# Mutating a minibinder against a Pseudomonadota recombinase family protein

Target, a recombinase family protein from Pseudomonadota (possibly one domain of it): MAIFGYGRVSTAQQDTENQRLELEQAGWTFDFWFTDVVSGKTPAMQRKAFSELLGKIRDDETLVVAKLDRLGRDAIDVLQTVRVLSDRGIRVIIHQLGNTDLTSAVGKLLLSMLAAVAEMERDLLIERTQAGLTRAKAEGRKLG

Starting binder: SRRLIRLFRELIEEARRNPGDDAEAEEWWSIVEDLLAFAAEHLGEDNPVIQEIRELVRRHRSQ

The predicted pose of the binder on its target:
């Protein structure tokens, strides 16, 4: 049963070795450590090292990340990523959330909050699109 | 919207039920603060729901 760690930084100078060392000093021992140097706006499934990790990690194994934003670009992406991992029987631990196991009963409450945030993100996007479309229609009529 | 406020209230009540051990209480409040920061980043700092939750946390985290 292996313990995987994953780190993400936006630039190469934001050394991922320091992320690993911080987690190790907090008591984690990693069998495998994967890192990406990509923007946080990159969907999780499009990140090269994260995809390689998903191909290697097996059920009953553990994935540890420092923060939620390592698992996706937004609330929707993080929720989808956790669902994929949970469906495969992989434990997901978020260190800065008190080492909360997102597959546990406490994790269900945190996932409900994540789902609520994702729903509101979607609603805000719809509202902005509707307002923009309404304004475009009004301006289009005046162009004639 | 009211669902997110209710969920944060449930977390705050859980944080307040960790008496006696200041380190454990601070860990729960850190979780609440981290979740609020995540929500604010994705919904906007000026979102009325975020501002309401921020005030709720501030009021209940008092000494």
């Amino acid at each position: 049963m292996a313990i995987f760690g994953y780190g993400r930084v936006s630039t190469a100078q934001q050394d991922t070795e320091n992320q690993r060392l911080e987690l190790e000093q907090a008591g984690w021992t990693f069998d495998f450590w994967f890192t990406d140097v990509v923007s946080g706006k990159t969907p999780a499934m499009q990140r090269k090292a994260f995809s390689e990790l998903l191909g290697k990690i097996r059920d009953d194994e553990t994935l540890v990340v420092a923060k939620l934003d390592r698992l996706g670009r937004d609330a929707i992406d993080v929720l989808q990523t956790v669902r994929v991992l949970s469906d495969r029987g992989i434990r997901v631990i978020i260190h800065q959330l008190g080492n909360t196991d997102l597959t546990s009963a406490v994790g269900k409450l945190l996932l409900s909050m994540l789902a609520a945030v994702a729903e509101m993100e979607r609603d805000l996007l719809i509202e902005r699109t509707q307002a923009g479309l309404t304004r475009a229609k009004a301006e289009g009529r005046k162009l004639g | 919207s009211r669902r997110l406020i209710r969920l944060f209230r449930e977390l705050i009540e859980e944080a307040r039920r960790n008496p006696g051990d200041d380190a454990e209480a601070e860990e729960w409040w850190s979780i609440v603060e981290d979740l609020l920061a995540f929500a604010a980043e994705h919904l906007g700092e000026d979102n009325p729901v975020i501002q309401e939750i921020r005030e709720l946390v501030r009021r209940h985290r008092s000494q």

All structures and outcomes here are computed rather than measured, so every statement about binding is a prediction from a modeled interface.

## Trial 1: R3K and F8R

How do R3K and F8R, both in the binder's first helix, compare with the starting design?

Prediction: The pair ranks far lower. Before the change, binder R3 only grazes target A116 and E119, while F8 rests against target M113. The mutant cannot be placed reliably on the target. Replacing an aromatic ring with a charge beside methionine is a plausible cause, though neither mutation is tested alone. The starting design remains the running best.

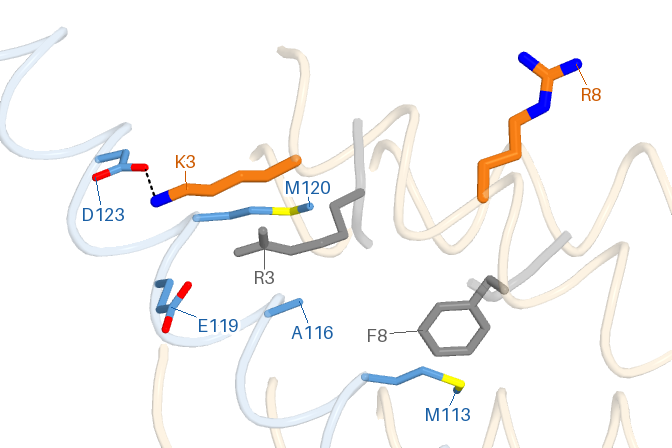
R3K and F8R near target M113, A116 and E119, with old side chains in gray, new ones in orange and target residues in blue. Here and below, any dashes link polar atoms that lie close in one sampled model; the description keeps to bonds found in a majority of the models.

## Trial 2: F38Y and H42Q

What happens when the second helix receives F38Y and H42Q?

Prediction: This design ranks higher and becomes the running best. Binder Y38 keeps the ring's contacts with target L68 and L114 but loses A75. Q42 lies against target V117 and E121, giving up histidine's contact with D74 and its hydrogen bond to E121. These contacts do not readily explain the gain, and neither mutation can be credited alone.

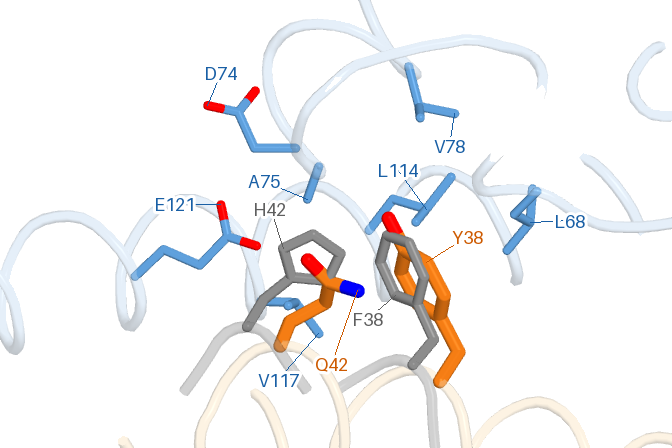
F38Y and H42Q near target L68, A75, L114, V117 and E121.

## Trial 3: L35F

How does the binder fare with L35F in its second helix?

Prediction: L35F ranks far higher and is carried forward. Leucine touches target L97, L110 and M113; phenylalanine keeps these and also reaches L68, L114 and V117. The larger ring probably fills a hydrophobic hollow that leucine leaves partly empty, outweighing a lost contact between binder L43 and target L124.

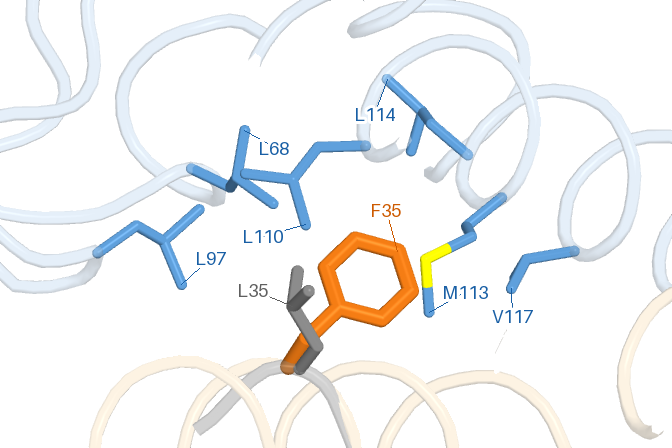
L35F among target L68, L97, L110, M113, L114 and V117.

## Trial 4: L7M, E14R, F35L and Y38A

What follows from combining L7M and E14R in the first helix with F35L and Y38A in the second?

Prediction: The combination ranks far lower and is dropped. No dependable bound structure emerges. In the running best, binder L7 meets target L109, S112 and M113, E14 has no consistent partner, and F35 and Y38 both cover target L68 and L114. Removing both rings probably hollows out the interface. The previous trial supports a cost for F35L, but the other contributions cannot be separated.

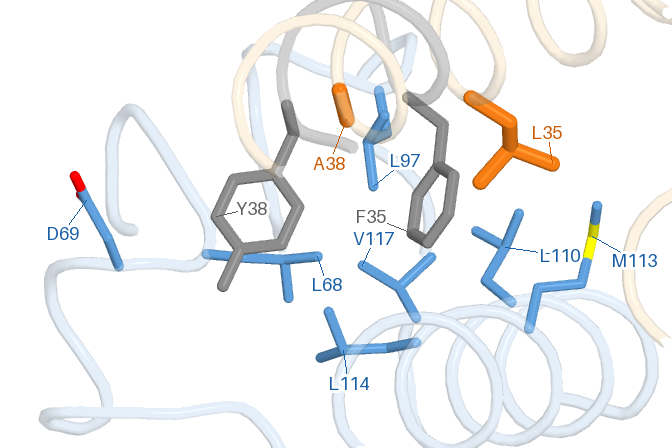
F35L and Y38A near target L68, L97, M113 and L114.

## Trial 5: L11E

What is the effect of L11E, which puts a charge in the first helix?

Prediction: The rank is about the same, so the running best stays. Binder L11 touches target L109 and M113, whereas glutamate keeps only L109. Binder E10 loses target L109, while binder W28 gains L109 and L110. The tryptophan may compensate, and glutamate's carbon stem can lie against a leucine with its charge pointing away.

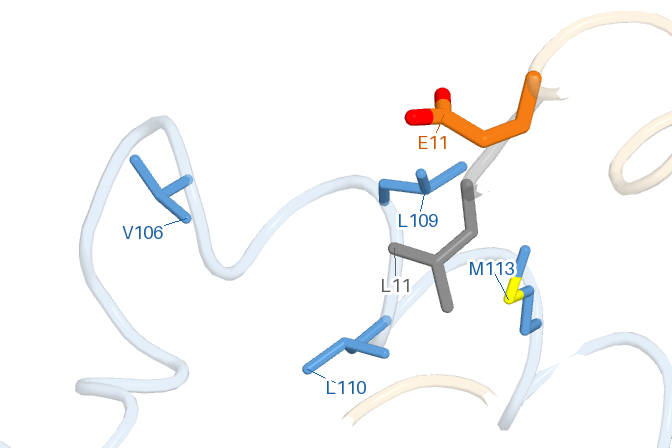
L11E near target L109, L110 and M113.

## Trial 6: L7F

Where does the first-helix mutation L7F place the design?

Prediction: Alone, L7F ranks far lower and is not kept. Phenylalanine touches the same target residues as leucine: L109, S112 and M113. However, binder E10 loses target L109, and binder L11 loses both L109 and M113. The ring may be too bulky here, holding its neighbors away from the target helix.

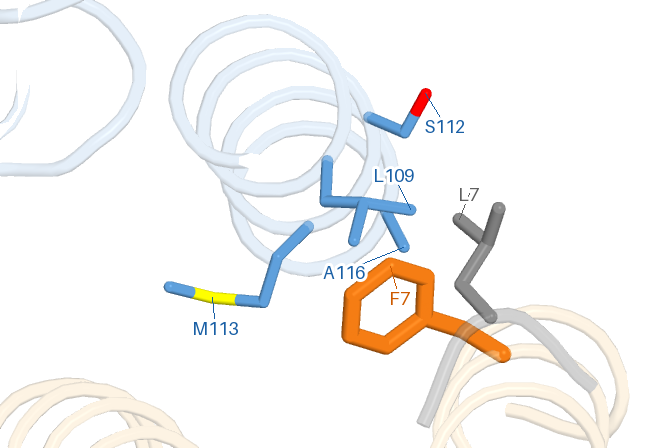
L7F beside target L109, S112 and M113.

## Trial 7: L7M and L43W

How do L7M in the first helix and L43W in the second perform together?

Prediction: They rank far lower, leaving the running best unchanged. Binder L7 normally sits against target L109, S112 and M113, and L43 against V117, M120 and E121. With both replaced, the model finds no trustworthy binding arrangement. Methionine is more flexible than leucine and tryptophan much larger, so either could spoil a close fit.

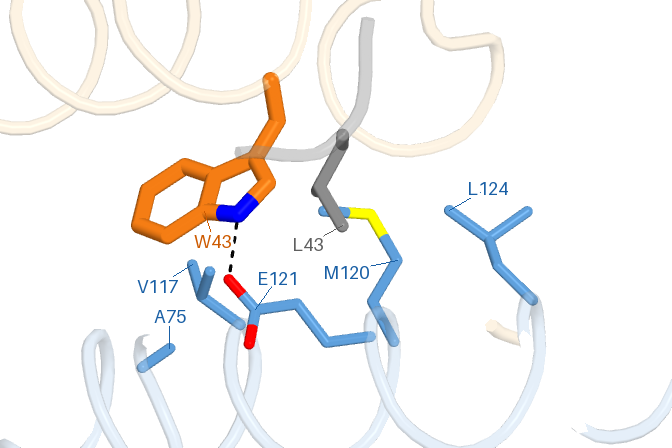
L43W near target V117, M120, E121 and L124.

## Trial 8: E10W and L11I

What comes of the adjacent first-helix mutations E10W and L11I?

Prediction: This variant ranks lower and is set aside. Binder E10 touches target L109, but tryptophan finds no lasting partner. I11 retains leucine's contacts with target L109 and M113. The lost contact may matter, as may isoleucine's weaker preference for helices; the trial cannot distinguish them.

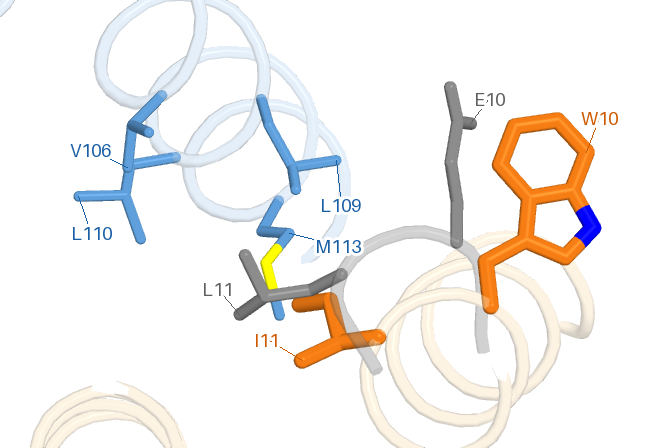
E10W and L11I near target V106, L109, L110 and M113.

## Trial 9: E14K, V32T, D34N and E41K

How does the design respond to E14K in the first helix plus V32T, D34N and E41K in the second?

Prediction: The set ranks higher, and all four mutations enter the running best. Binder positions 14 and 41 previously lack stable partners; now K14 lies against target L109 and K41 forms a salt bridge with target D69. Binder D34 only brushes target Q96 and L97, while N34 hydrogen-bonds to the Q96 backbone. Position 32 has no regular contact either way.

Lysine complements an acidic partner, and asparagine can donate a hydrogen bond where charged aspartate cannot. Both are plausible contributions, but neither is isolated.

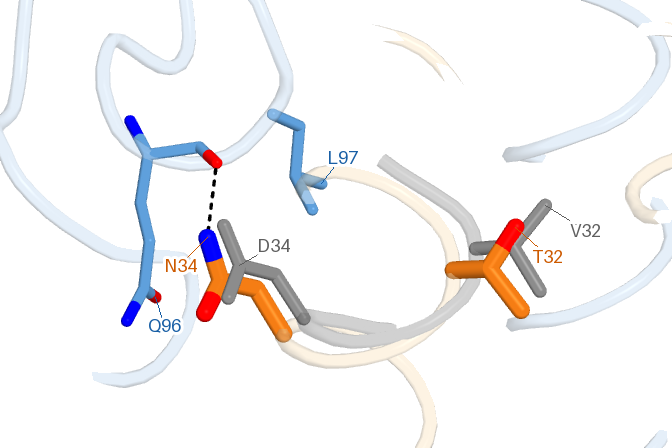
D34N and V32T, shown with target Q96 and L97.

## Trial 10: L11H and L43W

What results when L11H in the first helix accompanies L43W in the second?

Prediction: The design ranks far lower and is discarded. Its position on the target is uncertain. In the running best, binder L11 contacts target L109 and M113, while L43 contacts V117, M120, E121 and L124. Since position 11 tolerates glutamate and L43W appears in another poorly ranked pair, tryptophan's bulk is the likelier problem, though histidine could contribute.

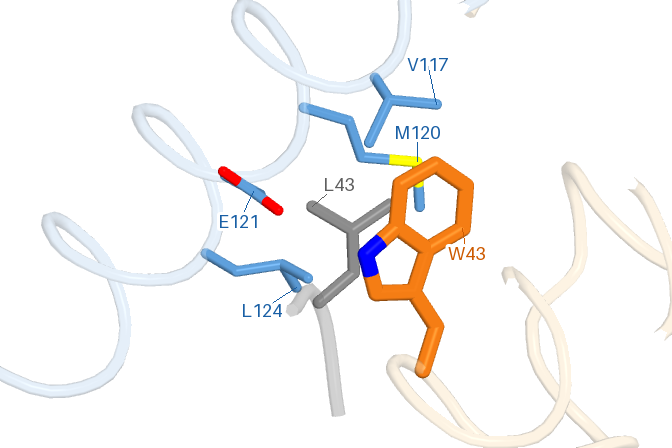
L43W beside target V117, M120, E121 and L124.

## Trial 11: L4A, L11Y, I31L and Y38F

How do L4A and L11Y in the first helix combine with I31L and Y38F in the second?

Prediction: Together they rank far lower, and none is adopted. Binder L4 spans target M113, A116, V117 and M120, whereas alanine hardly reaches A116 and M120. Binder R3 also loses target A116, and binder L7 and E10 lose L109.

There are gains too: binder Y11 adds target L110, L31 trades G98 for L110, F38 adds A75, and A39 meets V117. A loosened first helix may outweigh these, with the small A4 a reasonable but unproven suspect.

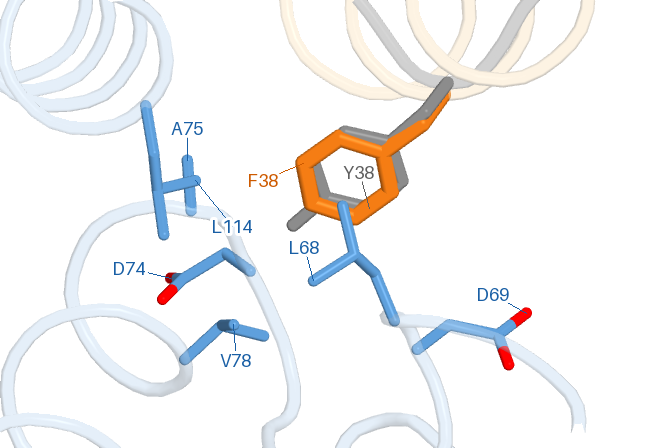
Y38F near target L68, D69, A75 and L114.

## Trial 12: L7D and L43F

Where does a design with L7D in the first helix and L43F in the second stand?

Prediction: It ranks far lower, so the running best holds. No reliable complex is modeled. Aspartate brings a charge to where binder L7 meets target L109, S112 and M113, a largely nonpolar surface. Phenylalanine adds bulk where L43 fits against target V117, M120, E121 and L124. Either could be responsible.

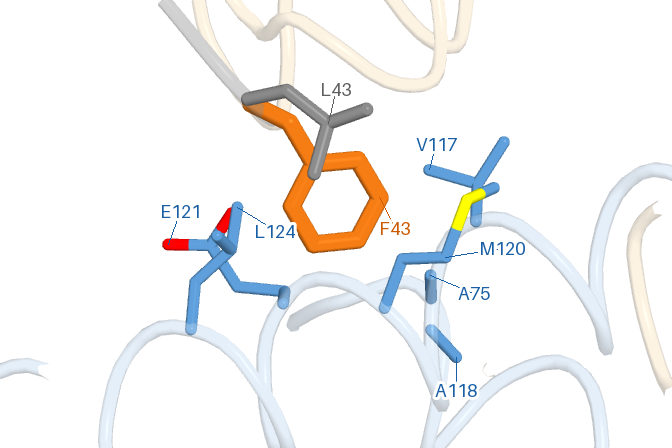
L43F near target V117, M120, E121 and L124.

## Trial 13: E27R and Y38F

What do the second-helix mutations E27R and Y38F do as a pair?

Prediction: The pair ranks higher and forms the new running best. Binder E27 scarcely meets target G98, but R27 lies against it and hydrogen-bonds to its backbone and to T100. Arginine's reach and hydrogen-bond donors seem suited to this loop and strand.

Binder F38 keeps tyrosine's contacts with target L68, D69 and L114 and adds A75. Binder L11 and I31 gain target L110, while F35 loses V117. The improvement belongs to the two mutations jointly.

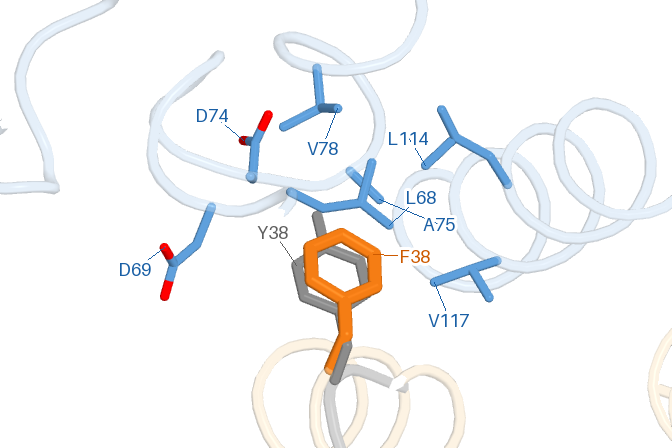
Y38F beside target L68, D69, A75 and L114.

## Trial 14: E26R

How does the charge reversal E26R in the second helix affect the ranking?

Prediction: The rank is essentially unchanged, and E26R is not retained. Neither side chain makes a persistent target contact. Unlike its neighbor at binder position 27, this arginine appears to have no partner within reach.

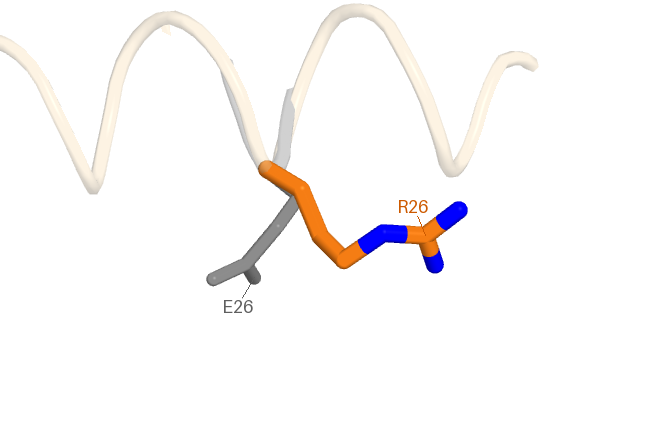
E26R, with no target residue close enough to be drawn.

## Trial 15: R54A

What happens with R54A in the binder's third helix?

Prediction: R54A ranks about level with the running best, which stays in place. Neither arginine nor alanine engages the target consistently, so shortening this side chain probably leaves the interface undisturbed.

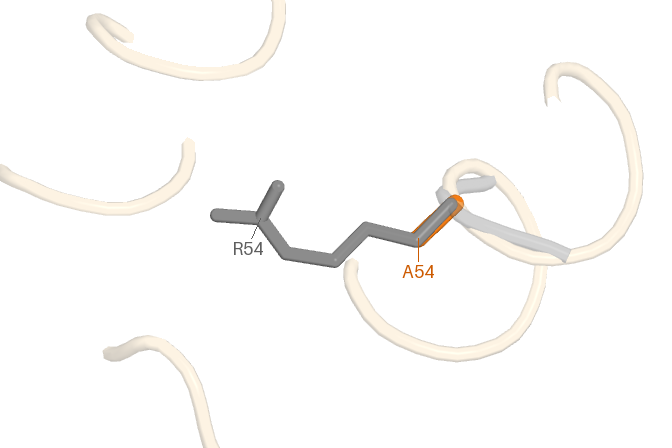
R54A, with no target residue near enough to be shown.

## Trial 16: L7F and E10M

How does L7F fare alongside E10M in the first helix?

Prediction: The double mutant ranks lower and is not carried forward. Binder F7 keeps target L109, S112 and M113 and adds A116, while M10 touches L109 as glutamate does. Elsewhere, binder R27 loses its hydrogen bond to target T100. The ring may shift the binder slightly, consistent with the drop for L7F alone, although E10M's role is unresolved.

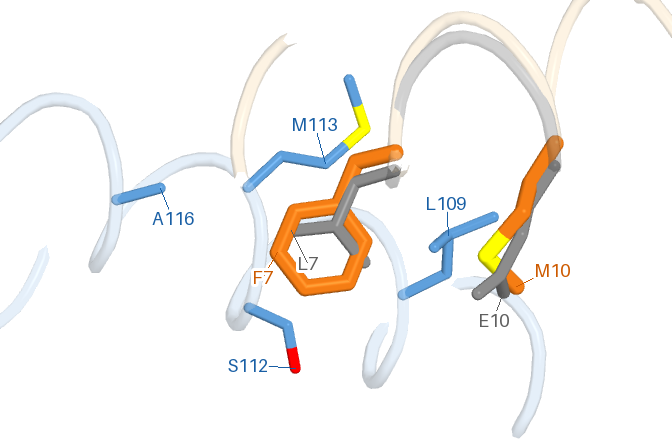
L7F and E10M near target L109, S112, M113 and A116.

## Trial 17: F38Y and Q51V

What is the outcome of F38Y in the second helix with Q51V in the third?

Prediction: The ranking hardly moves, and the running best is kept. Binder Y38 preserves contacts with target L68, D69 and L114, exchanging side-chain packing against A75 for a hydrogen bond to its backbone. Position 51 has no sustained target contact before or after. Either ring seems acceptable at 38, which hints that R27 and Q42 matter more in the earlier pairs.

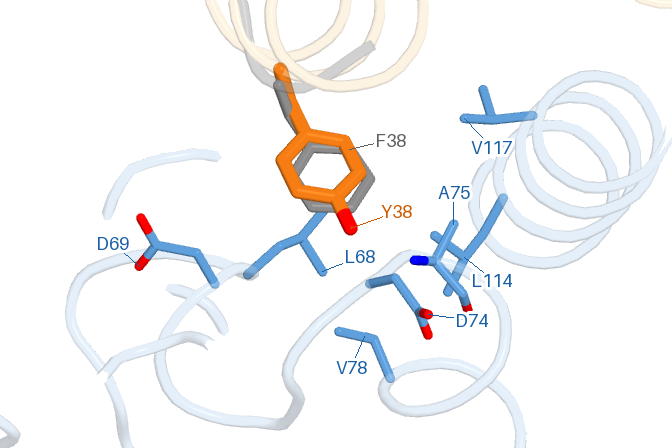
F38Y beside target L68, D69, A75 and L114.

## Trial 18: L7I, R27K, I31Y and L43Q

How does L7I in the first helix work with R27K, I31Y and L43Q in the second?

Prediction: This set ranks far lower and is rejected. Binder I7 loses target L109, and K27 keeps none of arginine's interactions with G98 and T100. Y31 retains target L97 but swaps G98 and L110 for V106. Q43 holds only target M120, giving up V117, E121 and L124.

Binder F8 and L11 also lose target M113, and L11 loses L110. New contacts from binder W28 to target A105 and L109, and from F35 to V106, apparently cannot compensate. The losses are too widespread to assign to one mutation.

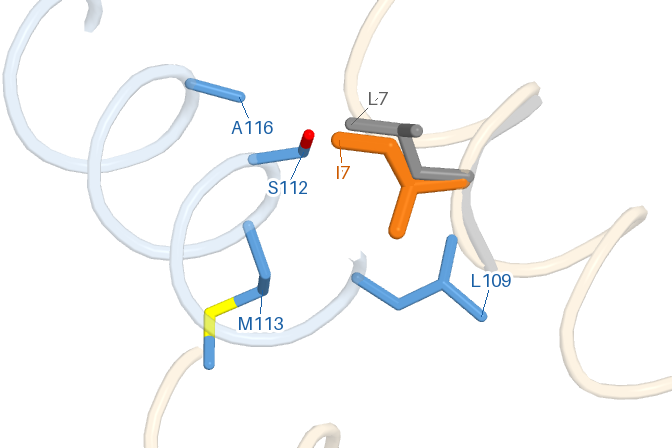
L7I near target L109, S112, M113 and A116.

## The final design

The overall best comes from trial 13 and ranks far higher than the start, with a confidently predicted interface. It carries E14K, E27R, V32T, D34N, L35F, E41K and H42Q, with position 38 back at its original phenylalanine.

Final binder: SRRLIRLFRELIEKARRNPGDDAEAERWWSITENFLAFAAKQLGEDNPVIQEIRELVRRHRSQ

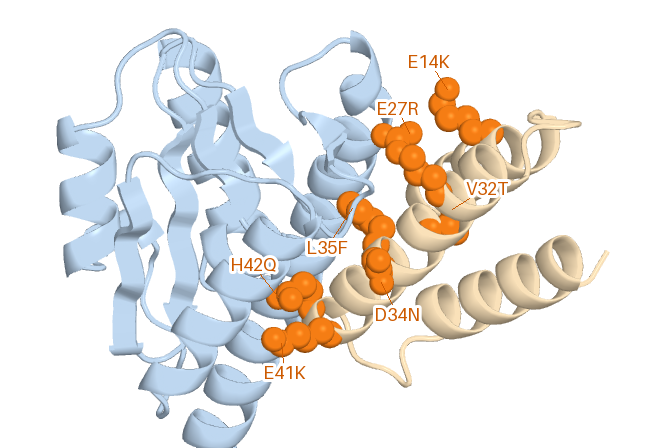
The final complex, with the target in pale blue, the binder in pale orange and side chains that differ from the start as orange spheres.

## What this target wants from a binder

The predictions favor a close hydrophobic fit along the target helix from L109 to L124 and over nearby L68 and L97. Phenylalanine at binder position 35 gives the clearest single gain, and position 38 suits phenylalanine or tyrosine. The best design keeps leucine at 4, 7 and 43, phenylalanine at 8 and isoleucine at 31, with V49 against target M120. Position 11 is more forgiving, accepting glutamate as well as leucine.

Around this core, the predictions favor side chains with specific partners: binder R27 with target G98 and T100, N34 with the Q96 backbone, K41 with D69, K14 along L109 and Q42 against V117. Each arrives with other mutations, so its individual value is uncertain. Binder R3 also forms a modeled salt bridge with target E119.

The clearest thing to avoid is phenylalanine at binder position 7. Every design that replaces L7 or L43 ranks lower, as do those that shrink L4, put a charge at 8 or remove the rings at 35 and 38, though most of this evidence comes from combined mutations. The changes tried away from the interface, at 26 and 54, offer no predicted benefit.